The starting design is a nanobody modelled against a YtkA-like domain-containing protein from Oceanobacillus piezotolerans. All structures and binding outcomes here come from computer prediction, and none has been measured at the bench.

Target: MLVLIVFAIGFYIVKGTPQEGDGEGAEELAALEVDFEVPETAEVGETVPLKATVYYGDSLVIDAEEVTFEIWEQGLEEESIMLDTTNHQDGTYTAETNFEKDGIYEMYAHTTARDLHTMPKKTITIGNGVTNEE

Starting nanobody: QVQLVESGGGLVQPGGSLRLSCAASGFTFSDYELYWVRQAPGKGPEWLSHMFAYRDKIKYTDSVKGRFTISRDNAKNTLYLQMNSLKPDDTAVYYCVAGHKENSRTLYWGQGTQVTVSS

Residues are numbered sequentially along each chain, not by an antibody scheme. The nanobody gathers around the target's stretch from Asp115 to Lys121. Its Glu33, His50 and Phe52 meet target His117, while Tyr35, Trp47 and Leu107 lie against target Leu116. In CDR2, Arg55 and Lys59 form salt bridges with target Glu70 and Glu65, and in CDR3, Lys101 makes backbone hydrogen bonds with target Thr118 and Met119. This design is the first reference, and any mutant that beats the reference replaces it.

E33L+Y108E is predicted to weaken binding sharply. In the reference, the nanobody's Glu33 in CDR1 hydrogen-bonds to target His117, and its Tyr108 in CDR3 grazes target Tyr12. Leucine cannot make that bond, which may matter, but the mutant has no reliable pose and the two mutations cannot be separated.

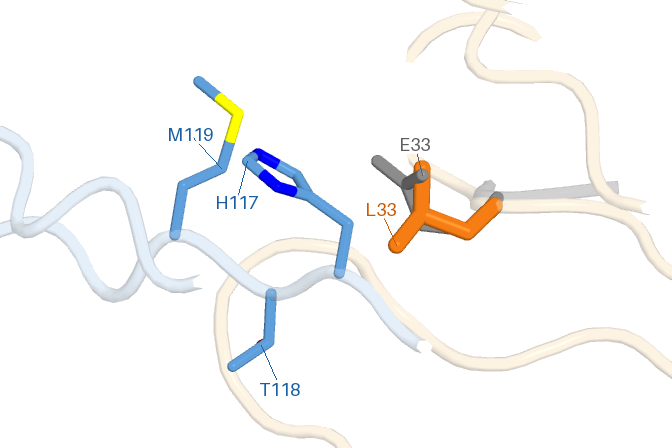
E33L beside target His117, Thr118 and Met119, with the old side chain in gray, the new one in orange and target residues in blue. Throughout, dashed lines are the polar contacts of just the one model drawn; the text follows the consensus of the predictions, so the two can differ.

Y35L scores below the reference. Tyr35 in CDR1 rests against target Leu116 and hydrogen-bonds to the backbone of His117, whereas the shorter leucine has no hydroxyl and hardly reaches Leu116. The pose shifts, and new contacts from the nanobody's His50 and Phe52 apparently fail to compensate.

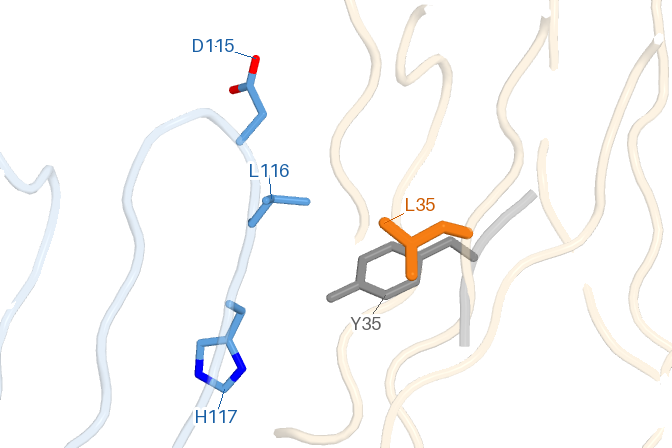
Y35L with target Asp115, Leu116 and His117.

With R105W+L107I, the modelled interaction gets much weaker. These CDR3 mutations remove the arginine's salt bridge to target Glu33 and reshape the side chain lying against target Leu116. No dependable pose emerges to show which change is responsible.

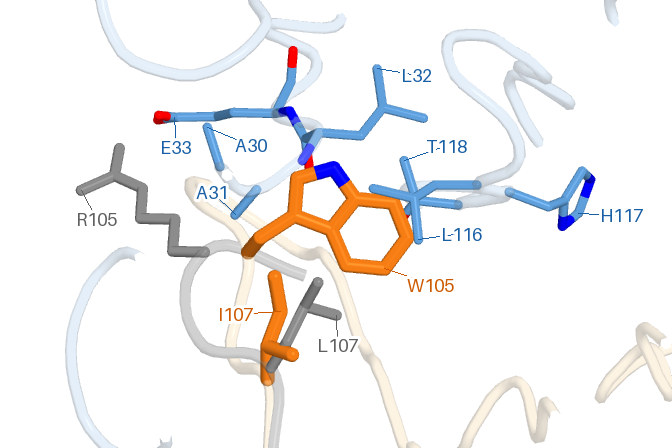
R105W+L107I laid onto the reference pose, near target Ala30 to Glu33 and Leu116 to Thr118.

R105V scores about level with the reference, which stays in place. Valine still touches target Glu33 but cannot pair with its charge. The salt bridge therefore seems dispensable, and its loss alone is unlikely to explain the previous result.

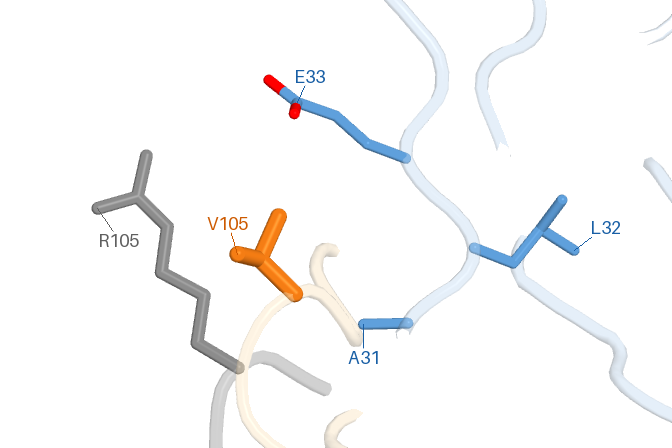
R105V with target Ala31, Leu32 and Glu33.

G99S is predicted to strengthen binding and becomes the reference. Gly99 in CDR3 has no consistent target contact, while serine brushes target His117 and the pose adjusts. So light a touch explains little, though serine may also restrict the loop's flexibility in a useful way.

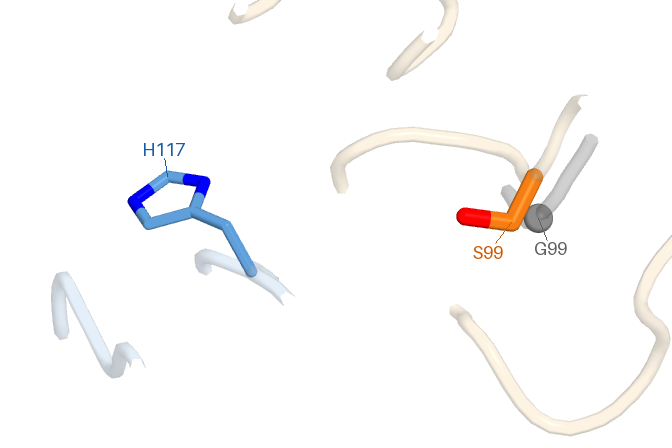
G99S with target His117.

N103G+S104T underperforms in silico. In CDR3, Gly103 gains a backbone hydrogen bond to target Thr118, which asparagine only skimmed, but Thr104 loses serine's bond to the backbone of target Leu32. As the pose moves, the nanobody's Glu102 also leaves target Tyr108 and Lys121, so the losses may outweigh the new bond.

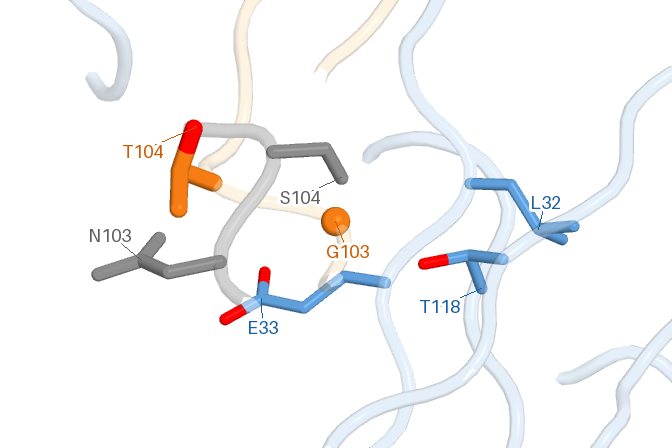
N103G+S104T with target Leu32, Glu33 and Thr118.

K57H+L107M scores far below the reference. Histidine gives up the faint contact of Lys57 in CDR2 with target Glu66, and Met107 settles against target Ala31 instead of Leu116 in a shifted pose. Leaving Leu116 is a plausible cost, although neither mutation is tested alone.

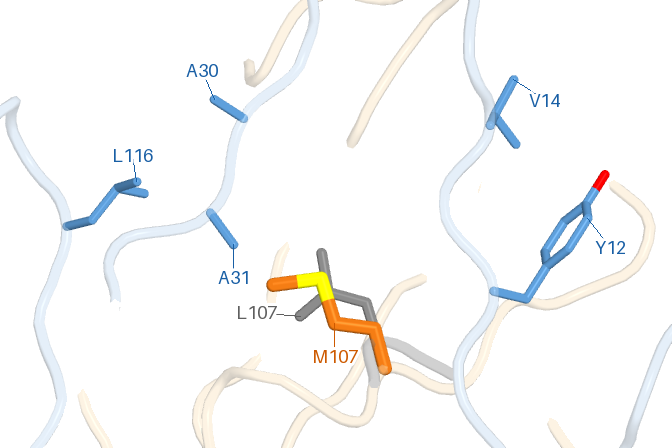
L107M with target Tyr12, Val14, Ala30, Ala31 and Leu116.

For F52K+Y54R, predicted binding is much weaker. Both CDR2 replacements find salt bridges, Lys52 with target Glu66 and Arg54 with target Glu70 and Glu77, and the pose changes. Yet the rings they replace lay against target His117 (Phe52) and against Glu70, Met82, His110 and Met119 (Tyr54). Flexible charged chains, which are costly to pull out of water, may be poor substitutes even beside acidic residues.

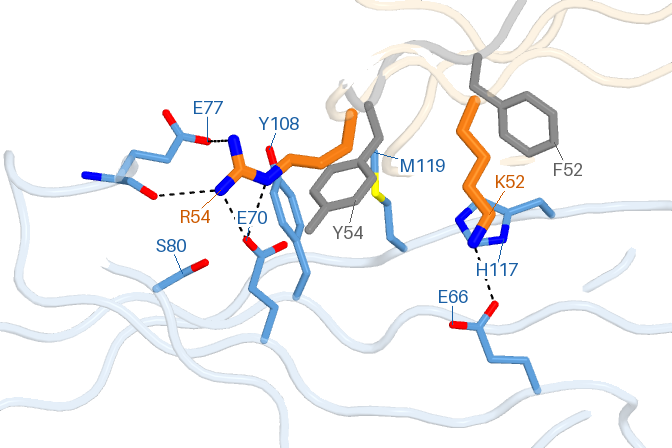
F52K+Y54R with target Glu66, Glu70, Glu77, Ser80, Tyr108, His117 and Met119.

L107Y weakens the modelled interaction. Tyrosine keeps leucine's contact with target Leu116, reaches Ala31 and hydrogen-bonds to the backbone of Leu32. These gains do not explain the decline, though the shifted pose could mean the larger ring is awkward to accommodate.

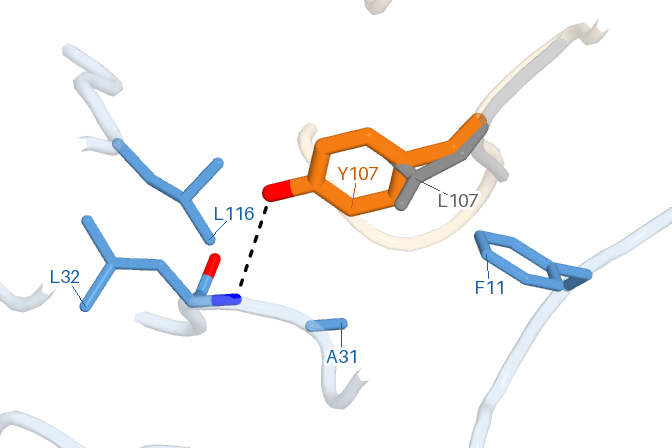
L107Y with target Phe11, Ala31, Leu32 and Leu116, the old binder laid onto the new pose.

Y54R+E102R also scores below the reference. Arg54 again pairs with target Glu70 and Glu77, but the neighboring Arg55 loses its own bridge to Glu70 as the pose shifts, suggesting that the arginines compete. In CDR3, Arg102 keeps glutamate's contact with target Tyr108 but loses Lys121, perhaps through repulsion between like charges.

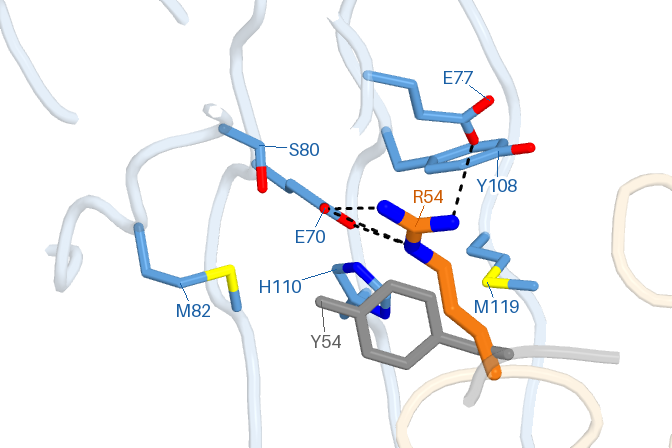
Y54R with target Glu70, Glu77, Ser80, Met82, Tyr108, His110 and Met119.

E33F+A53S underperforms by a wide margin in silico. The nanobody's Phe33 touches target His117 and Met119 but lacks glutamate's hydrogen bond to His117, and Ser53 in CDR2 loses alanine's marginal contact with Met119. In the altered pose, the nanobody's His50 also leaves His117. Both mutants lacking the nanobody's Glu33 thus fare badly, which points to its polar bond, though each carries a second mutation.

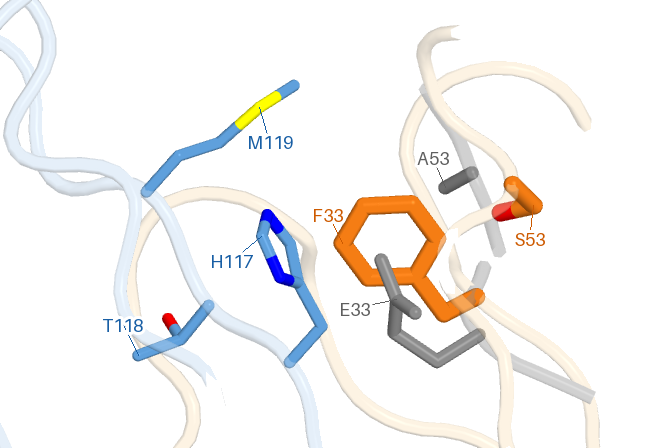
E33F+A53S with target His117, Thr118 and Met119.

Y54Q+R105N is predicted to bind far more weakly. It removes the ring lying across target His110 and Met119 along with the salt bridge to target Glu33, and yields no trustworthy pose. Since valine was tolerated at 105, suspicion falls on losing Tyr54, but asparagine could be harmful in its own right.

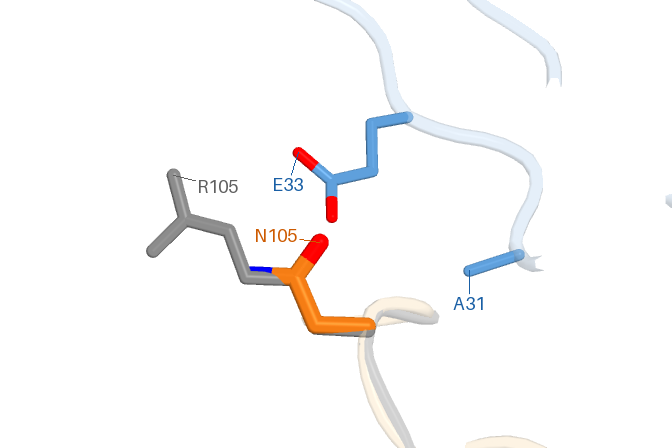
R105N laid onto the reference pose, near target Ala31 and Glu33.

S30I+S104G outperforms the reference in silico and takes its place, with G99S retained. Position 30 in CDR1 makes no steady target contact as either serine or isoleucine. Gly104 trades serine's bond to the backbone of target Leu32 for a bond from its own backbone to target Thr118. Glycine's flexibility may help the loop fit, but a contribution from Ile30 cannot be excluded.

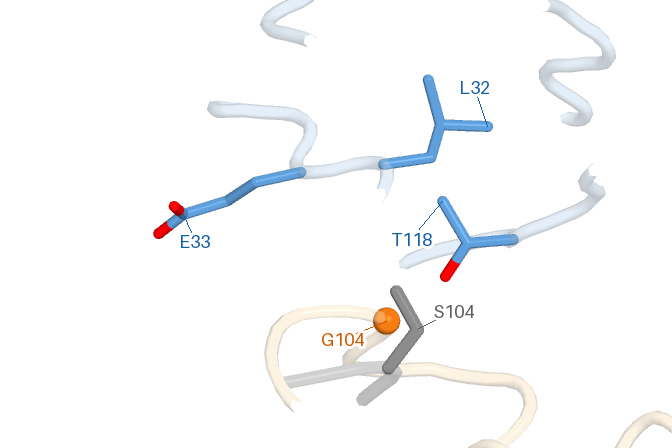
S104G with target Leu32, Glu33 and Thr118.

With Y54F+T106L, the modelled interaction gets weaker. Phenylalanine stays against target His110 and Met119 but loses tyrosine's hydrogen bond and packing with Glu70. In CDR3, position 106 merely swaps a light touch on target Ala31 for one on Ile13. The pose shifts, and the missing hydroxyl is a likely, though unisolated, cause.

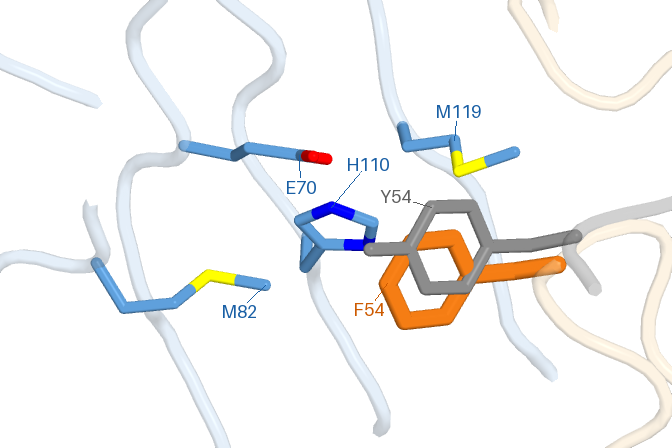
Y54F with target Glu70, Met82, His110 and Met119.

H100R scores below the reference. Histidine and arginine at this CDR3 position both make only glancing contact with target Thr118. The pose moves, but the contacts offer no clear explanation.

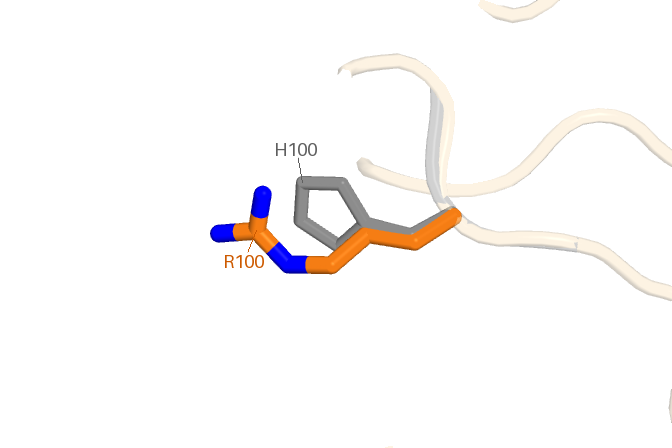
H100R, with the old binder laid onto the new pose and no target residue close enough to draw.

The best design is therefore S30I+G99S+S104G, which has a confidently modelled interface and is predicted to bind far more strongly than the start.

Final nanobody: QVQLVESGGGLVQPGGSLRLSCAASGFTFIDYELYWVRQAPGKGPEWLSHMFAYRDKIKYTDSVKGRFTISRDNAKNTLYLQMNSLKPDDTAVYYCVASHKENGRTLYWGQGTQVTVSS

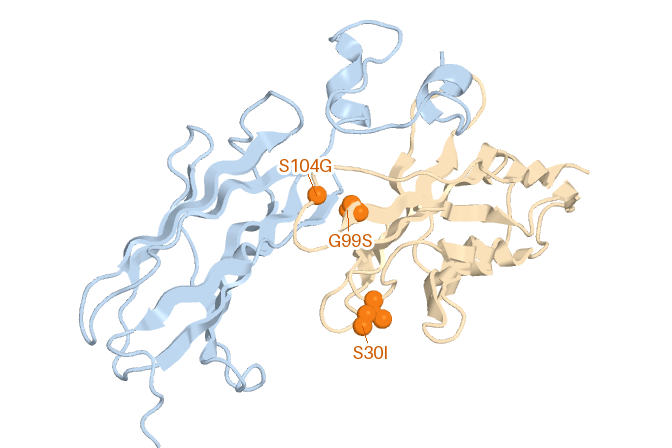
The final complex, with the target in pale blue, the nanobody in pale orange and its mutated side chains as orange spheres.

For this target, the predictions favor a binder that holds the stretch from Leu116 to Met119 closely. On the nanobody, that means tyrosine at 35 and leucine at 107 against target Leu116, with the Lys101 backbone bonded to target Thr118 and Met119. Evidence from paired mutations also supports glutamate at 33 and an aromatic ring at 52 for target His117, and tyrosine at 54 to cover target His110 and Met119 while reaching Glu70. Small residues suit CDR3 at 99 (serine) and probably 104 (glycine), while 105 can do without its charge.

The predictions argue against hydrophobic replacements for the nanobody's Glu33, a bulky ring at 107, arginine at 100, and trading CDR2 aromatics for positive charges. Extra salt bridges or hydrogen bonds do not by themselves make the modelled binding stronger.